Target, an acylphosphatase from an unclassified Arthrobacter: MAGHDGSASDSVRLDARVFGVVQGVGFRFWTMGKAEELGLTGEVKNLDDGSVAVVAEGPEPQVRDLLDWLNSGRTPGRVERVDNELSAAEGRFRGFNAR

Starting antibody Fv: VH: EVQLQQSGPELVKPGASVKMSCKASGYTFTLYIMHWVKQKPGQGLEWIGYILPNNDYTKYNEKFKGKATLTSDKSSSTAYMELSSLTSEDSAVYYCARHDDFQYWGQGTLVTVSA VL: DIVMTQSPATLSVTPGDRVSLSCRASQSVSYFLHWYRQKSHESPRLLIKYLSERESGIPSRFSGSGSGSDFTLSINSVEPEDVGVYYCQNVYRFRFTFGSGTKLEIK

The site centers on a target helix carrying F29, W30, M32, E36 and E37, flanked by loops at G24–G26 and G73–G77 and a strand carrying F96 and N97. The heavy chain starts mainly over the loops and the light chain along the helix, and both reach F29 and W30. Numbering is sequential along each chain, not by an antibody scheme. Antibody residues are marked heavy-chain or light-chain, and unmarked residues are the target's. All structures and binding effects described here come from computation, not measurement.

Candidate 1 makes the heavy-chain changes H99R, D100L and D101E in CDR-H3. The original histidine rests against F29, the first aspartate grazes G24, and the second has no lasting contact. Our calculations indicate that these changes strongly disfavor complex formation relative to the start. No reliable binding geometry emerges, so contacts cannot explain the loss. The starting design stays.

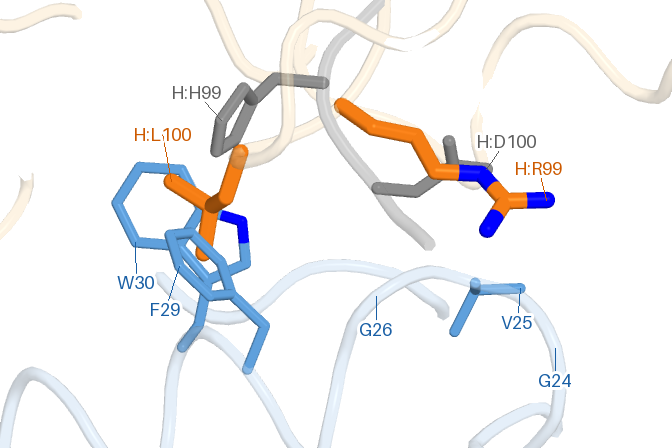
Heavy-chain H99R and D100L laid onto the earlier pose, with old side chains gray, new ones orange, and target G24, G26, F29 and W30 blue. Here and below, any dashes link polar atoms that lie close in one sampled model; the text counts only contacts that most of the models share.

Candidate 2 combines heavy-chain I33F in CDR-H1 with light-chain Y31L and F32R in CDR-L1. The isoleucine touches W30 and P76, the tyrosine hydrogen-bonds to the backbone of target F96, and the old phenylalanine lies against M32 and E36. Following these changes, the target is predicted to be bound far better, and this becomes the best design so far. Heavy-chain F33 keeps the same partners, while light-chain L31 has no steady contact. Light-chain R32 still meets M32 and E36 and adds a salt bridge to E36. The charge pair and the new ring beside W30 are both plausible contributors, though this candidate cannot separate them.

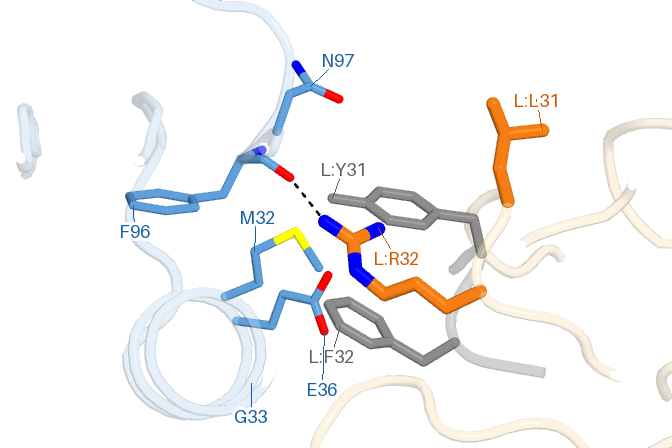
Light-chain F32R and Y31L near target M32, E36, F96 and N97.

Candidate 3 carries heavy-chain L31S in CDR-H1. The leucine nestles against V21, V25 and G77, with a backbone-to-backbone hydrogen bond to G77. Think of this change as a large predicted downgrade to binding, and it is dropped. Serine keeps the hydrogen bond but loses the packing, which suggests that covering this nonpolar patch matters.

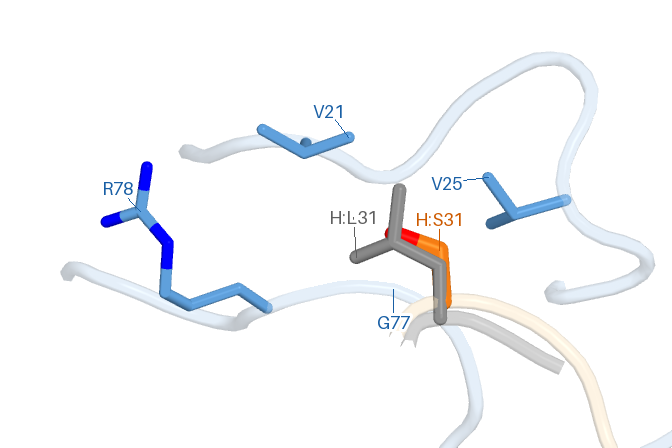
Heavy-chain L31S beside target V21, V25, G77 and R78.

Candidate 4 makes light-chain R32F, removing the arginine that touches M32 and pairs with E36. Note on this change: it greatly weakens computed affinity, so arginine stays. Phenylalanine contacts F29, M32, G33 and E36, and light-chain R93 shifts its packing from E36 to E37. Broader contact apparently cannot replace a salt bridge at this acidic part of the helix.

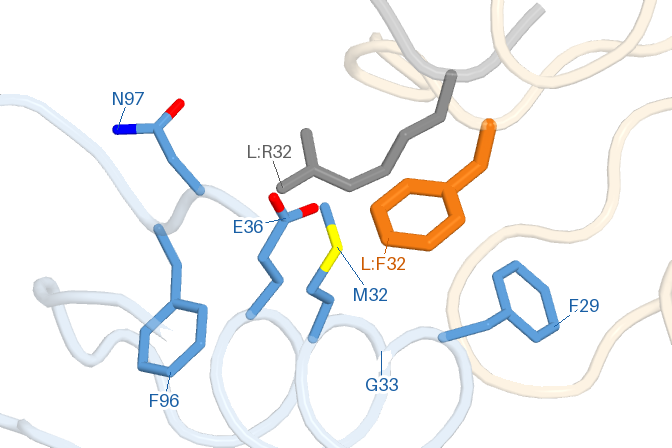
Light-chain R32F among target F29, M32, G33 and E36.

Candidate 5 brings light-chain R32K, Y92E and F96W, the latter two in CDR-L3. The arginine meets M32 and pairs with E36, the tyrosine also touches E36, and the phenylalanine touches F29. Given these changes, the variant is expected to fall far short of the best design so far in binding, and it is set aside. Its placement is too uncertain to read contacts. A glutamate near E36 might be repelled, but no change is isolated.

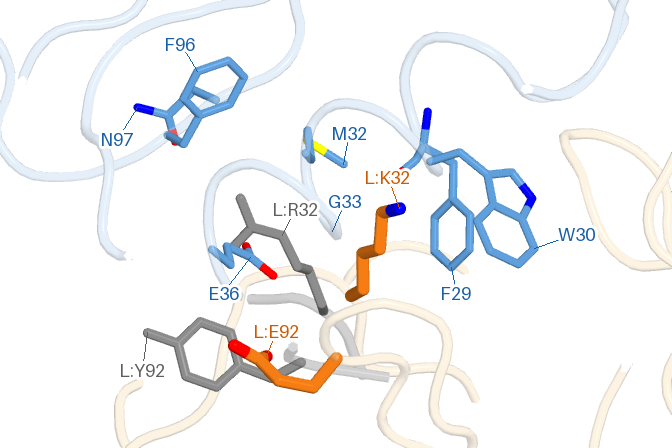
Light-chain R32K and Y92E laid onto the earlier pose near target M32, G33 and E36.

Candidate 6 makes heavy-chain F33I, taking away the ring that contacts W30 and P76. Here the change lowers predicted binding and is not kept. Isoleucine reaches the same residues, and heavy-chain L52 gains contact with T75, so the list of partners does not explain the drop. A flat ring may simply fit tryptophan and proline better than a branched side chain does.

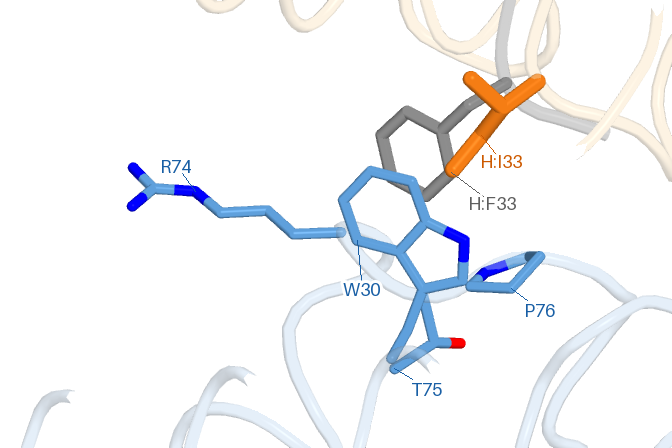
Heavy-chain F33I beside target W30, R74, T75 and P76.

Candidate 7 joins heavy-chain F33Y with light-chain L31Y and F94M. Beforehand, heavy-chain F33 touches W30 and P76, light-chain L31 has no stable partner, and light-chain F94 lies along W30, G33 and K34. Our calculations indicate that these changes favor complex formation, and all three pass into the best design so far. Heavy-chain Y33 retains the packing and hydrogen-bonds to the R74 backbone. Light-chain Y31 touches M32 and bonds to the A98 backbone, while light-chain M94 keeps its predecessor's partners. Light-chain R93 gains contact with E37 but loses a bond to the E36 backbone. The tyrosines' new hydrogen bonds may explain the gain, though the credit belongs to the set.

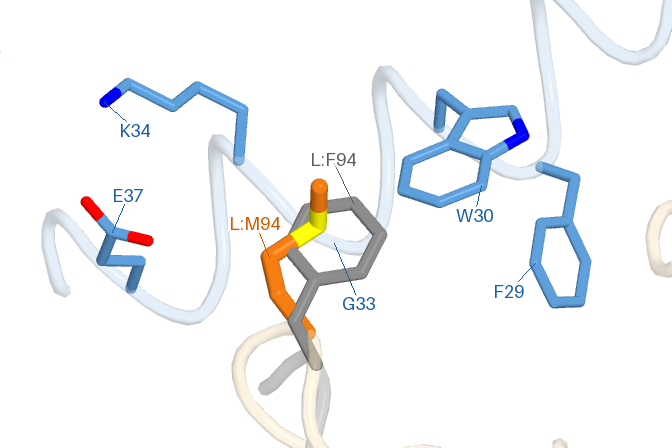
Light-chain F94M along target W30, G33, K34 and E37.

Candidate 8 carries heavy-chain Y33W with light-chain Y50F and F96M. Heavy-chain Y33 engages W30, P76 and the R74 backbone, light-chain Y50 in CDR-L2 touches F29, and light-chain F96 spans F29 and W30. Following these changes, the target is predicted to be bound worse, so none is retained. Heavy-chain W33 also reaches W69 and T75 but lacks the R74 bond. Light-chain F50 still meets F29, whereas light-chain M96 keeps only W30. W30 also gains a backbone hydrogen bond with heavy-chain H99 and contact with light-chain V91, while losing heavy-chain Y50. The lost bond and aromatic contacts may outweigh these additions.

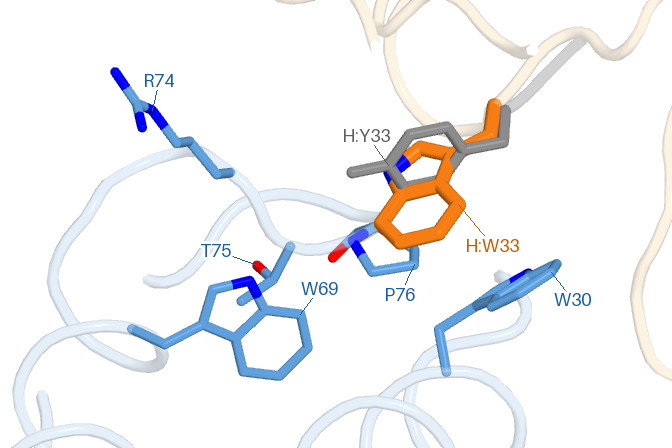
Heavy-chain Y33W among target W30, W69, R74, T75 and P76.

Candidate 9 makes heavy-chain Y32P and Y33P plus light-chain Y31F. These tyrosines bond to the backbones of G24, R74 and A98, respectively, and together cover V25, W30, P76 and M32. Think of the set as a severe downgrade to modelled binding, and it is discarded. No dependable complex is predicted. None of the new side chains can hydrogen-bond, and consecutive prolines could also distort CDR-H1.

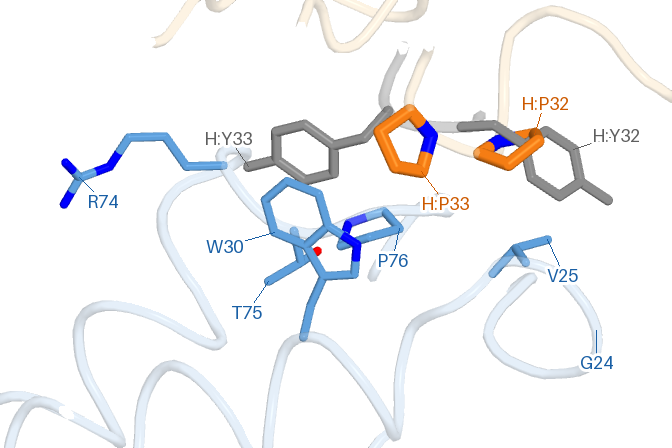
Heavy-chain Y33P and Y32P near target G24, V25, W30, R74 and P76.

Candidate 10 makes heavy-chain L31N, where leucine contacts V25 and G77 and shares a backbone hydrogen bond with G77. Note on this change: it sharply weakens predicted affinity, so leucine remains. Asparagine preserves both interactions with G77 but loses V25. As with serine, a polar side chain seems a poor partner for that valine.

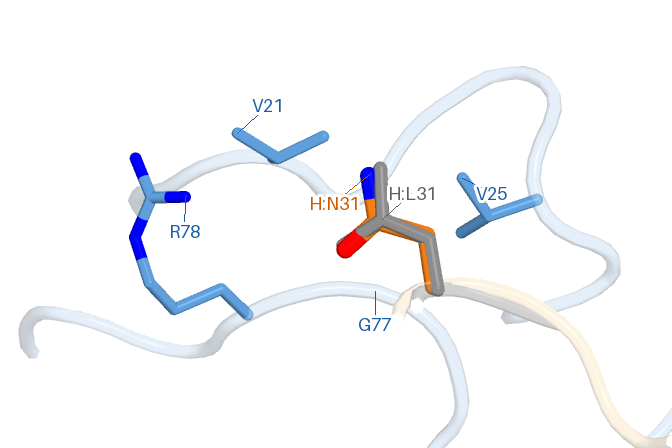
Heavy-chain L31N beside target V21, V25, G77 and R78.

Candidate 11 carries heavy-chain Y32N, replacing a tyrosine that leans on V25 and bonds to the G24 backbone. Given this change, the variant is expected to bind far less well than the best design so far, and it is dropped. Asparagine still touches V25 but makes no G24 bond, probably because it is too short. Across the interface, light-chain R93 also loses its packing and backbone hydrogen bond with E36.

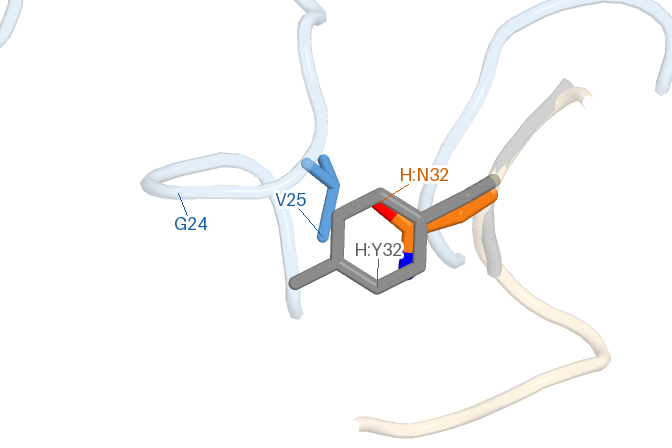
Heavy-chain Y32N beside target G24 and V25.

Candidate 12 combines heavy-chain D100M with light-chain V91L and R93Y. The aspartate now touches G26, the valine meets F29, and the arginine lies against E36 and E37 with a backbone hydrogen bond to E36. Here the changes greatly lower computed binding and are not carried forward. The model cannot place this variant with confidence, leaving the cause unresolved.

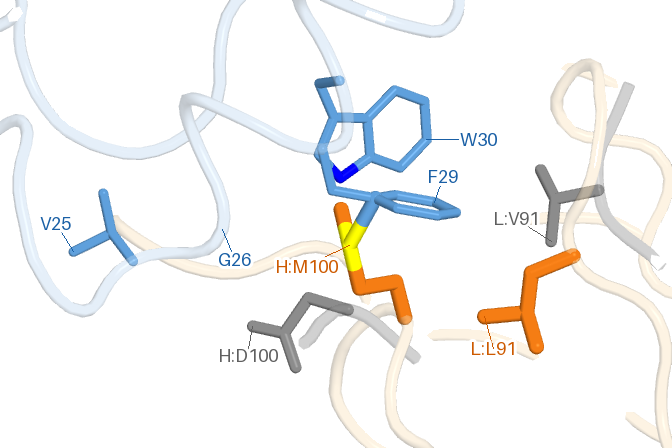
Heavy-chain D100M and light-chain V91L near target V25, G26, F29 and W30.

Candidate 13 makes light-chain V91I, at the CDR-L3 position facing F29. Our calculations indicate that the change favors complex formation, making this the best design so far. Isoleucine keeps the F29 contact, and light-chain R93 gains a hydrogen bond to the E36 backbone. The extra carbon may fill space against the ring while preserving valine's branched shape.

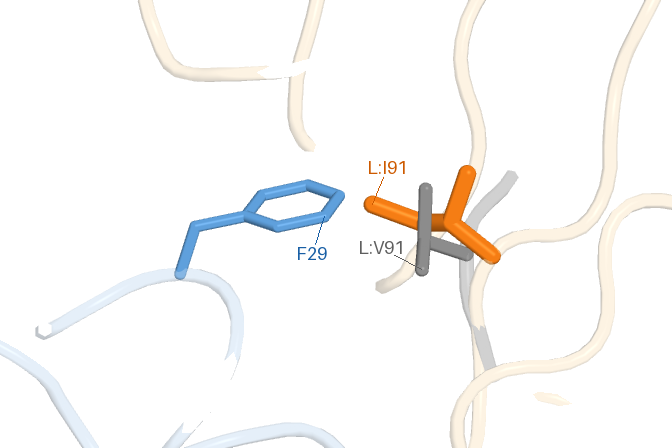
Light-chain V91I against target F29.

Candidate 14 brings heavy-chain Y32I, Y33V and Y50W. The first tyrosine covers G24 and V25 and bonds to G24, the second covers W30 and P76 and bonds to R74, and the third, in CDR-H2, touches W30. Following these changes, the target is predicted to be bound far worse, and the tyrosines stay. Heavy-chain I32 touches only V25, and heavy-chain V33 and W50 only W30. Packing also lapses between heavy-chain L31 and V25, heavy-chain H35 and W30, and light-chain R32 and E36. Heavy-chain L52 picks up P76, and light-chain Y31 touches and bonds to A98, apparently too little to offset the lost packing and backbone bonds.

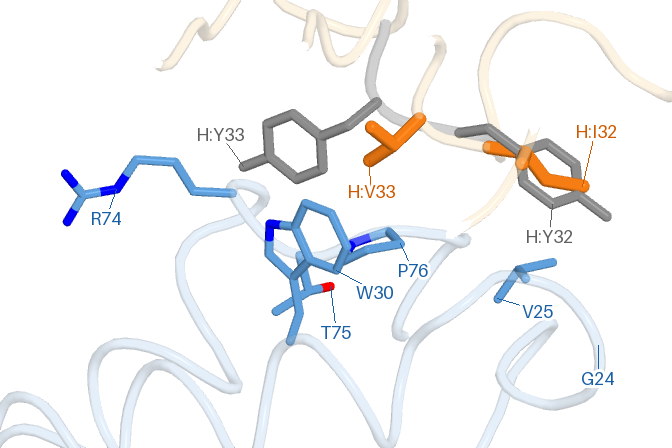
Heavy-chain Y33V and Y32I near target G24, V25, W30, R74 and P76.

Candidate 15 makes heavy-chain Y33I alone, removing the tyrosine that engages W30, P76 and the R74 backbone. Think of this as a large downgrade to predicted binding, and it is not kept. Isoleucine holds W30 and P76 without the hydrogen bond. Heavy-chain L31 and L52 gain V21 and T75, respectively, while heavy-chain Y32 loses packing with G24 and light-chain R93 loses a backbone bond with E36. The drop exceeds that from phenylalanine to isoleucine, suggesting that both ring and hydroxyl help, although the backgrounds differ.

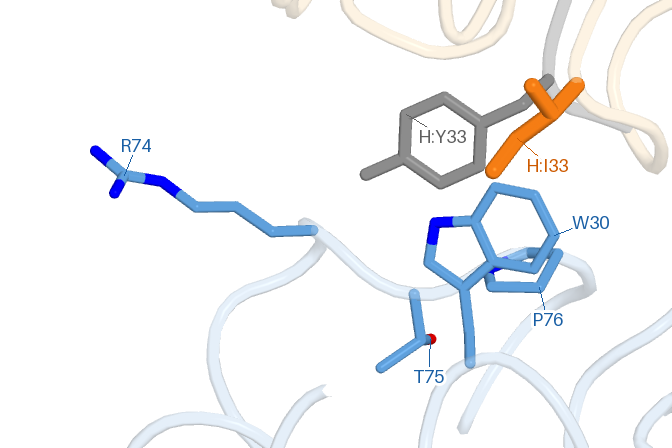
Heavy-chain Y33I beside target W30, R74, T75 and P76.

Candidate 16 joins heavy-chain L31F and Y50W with light-chain Y31E. The leucine contacts V25 and G77, heavy-chain Y50 touches W30, and light-chain Y31 now bonds to target N97 and the backbone of target F96. Note on these changes: they weaken modelled affinity and are set aside. Heavy-chain F31 keeps leucine's contacts and adds V21 and R78, and heavy-chain W50 still meets W30. Light-chain E31 has no steady contact, though light-chain R32 takes up a bond to the target F96 backbone. Heavy-chain Y32 loses packing with G24. Losing the light-chain tyrosine's bonds may be the cost, but the bulkier rings cannot be excluded.

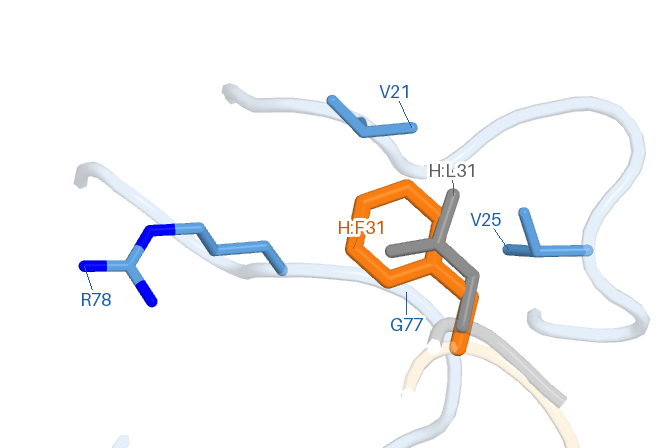
Heavy-chain L31F among target V21, V25, G77 and R78.

Candidate 17 carries heavy-chain L31K and L52I with light-chain R93K. The first leucine meets V25 and G77, the second rests on R74, and the arginine touches E36 and E37 and hydrogen-bonds with E36. Here the changes steeply lower predicted binding, and none is kept. No trustworthy arrangement of the complex emerges. Lysine beside V25 may share the problem of serine and asparagine, but its effect is not isolated.

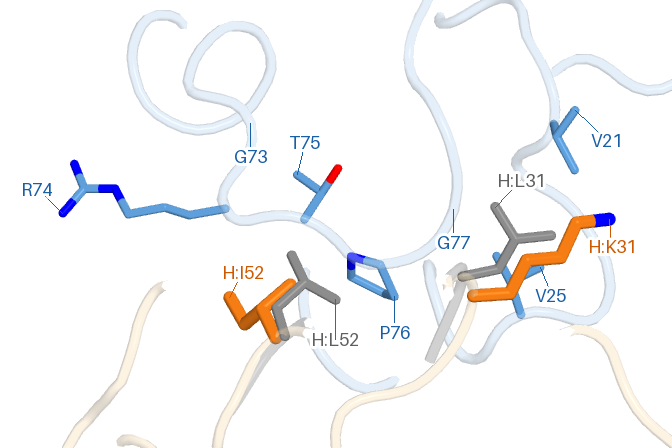
Heavy-chain L31K and L52I laid onto the earlier pose near target V21, V25, R74 and G77.

The best design overall is candidate 13, which differs from the start by heavy-chain I33Y and light-chain F32R, V91I and F94M. It is predicted to bind far better than the start, with a confidently modelled interface.

Final sequence: VH: EVQLQQSGPELVKPGASVKMSCKASGYTFTLYYMHWVKQKPGQGLEWIGYILPNNDYTKYNEKFKGKATLTSDKSSSTAYMELSSLTSEDSAVYYCARHDDFQYWGQGTLVTVSA VL: DIVMTQSPATLSVTPGDRVSLSCRASQSVSYRLHWYRQKSHESPRLLIKYLSERESGIPSRFSGSGSGSDFTLSINSVEPEDVGVYYCQNIYRMRFTFGSGTKLEIK

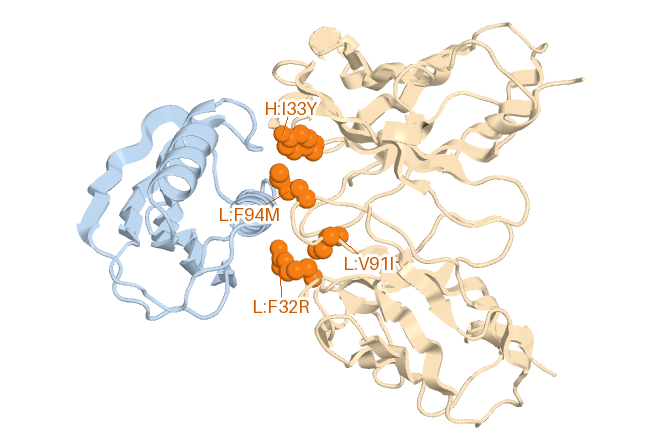
The final complex, with the target pale blue, the antibody pale orange, and side chains that differ from the start as orange spheres.

Against this target, the predictions favor a CDR-H1 that combines nonpolar packing with hydrogen bonds to loop backbones. That means heavy-chain L31 over V25, heavy-chain Y32 reaching G24, and heavy-chain Y33 against W30 and P76 while bonding to R74. Along the helix, they favor arginine at light-chain 32 to pair with E36, and isoleucine over valine at light-chain 91 against F29. Single changes support each of these choices. Light-chain Y31 by the target strand, light-chain M94 along the helix and light-chain F96 over F29 and W30 have support only from combined changes.

The predictions disfavor small polar residues at heavy-chain 31, shortening heavy-chain 32, a branched aliphatic residue at heavy-chain 33, and trading the E36 salt bridge for a ring. Combinations that put prolines in CDR-H1, alter CDR-H3 or add light-chain glutamates also fare poorly, though the individual causes are uncertain. Reaching more target residues with a larger side chain is not enough in these models when a salt bridge or backbone hydrogen bond is lost along the way.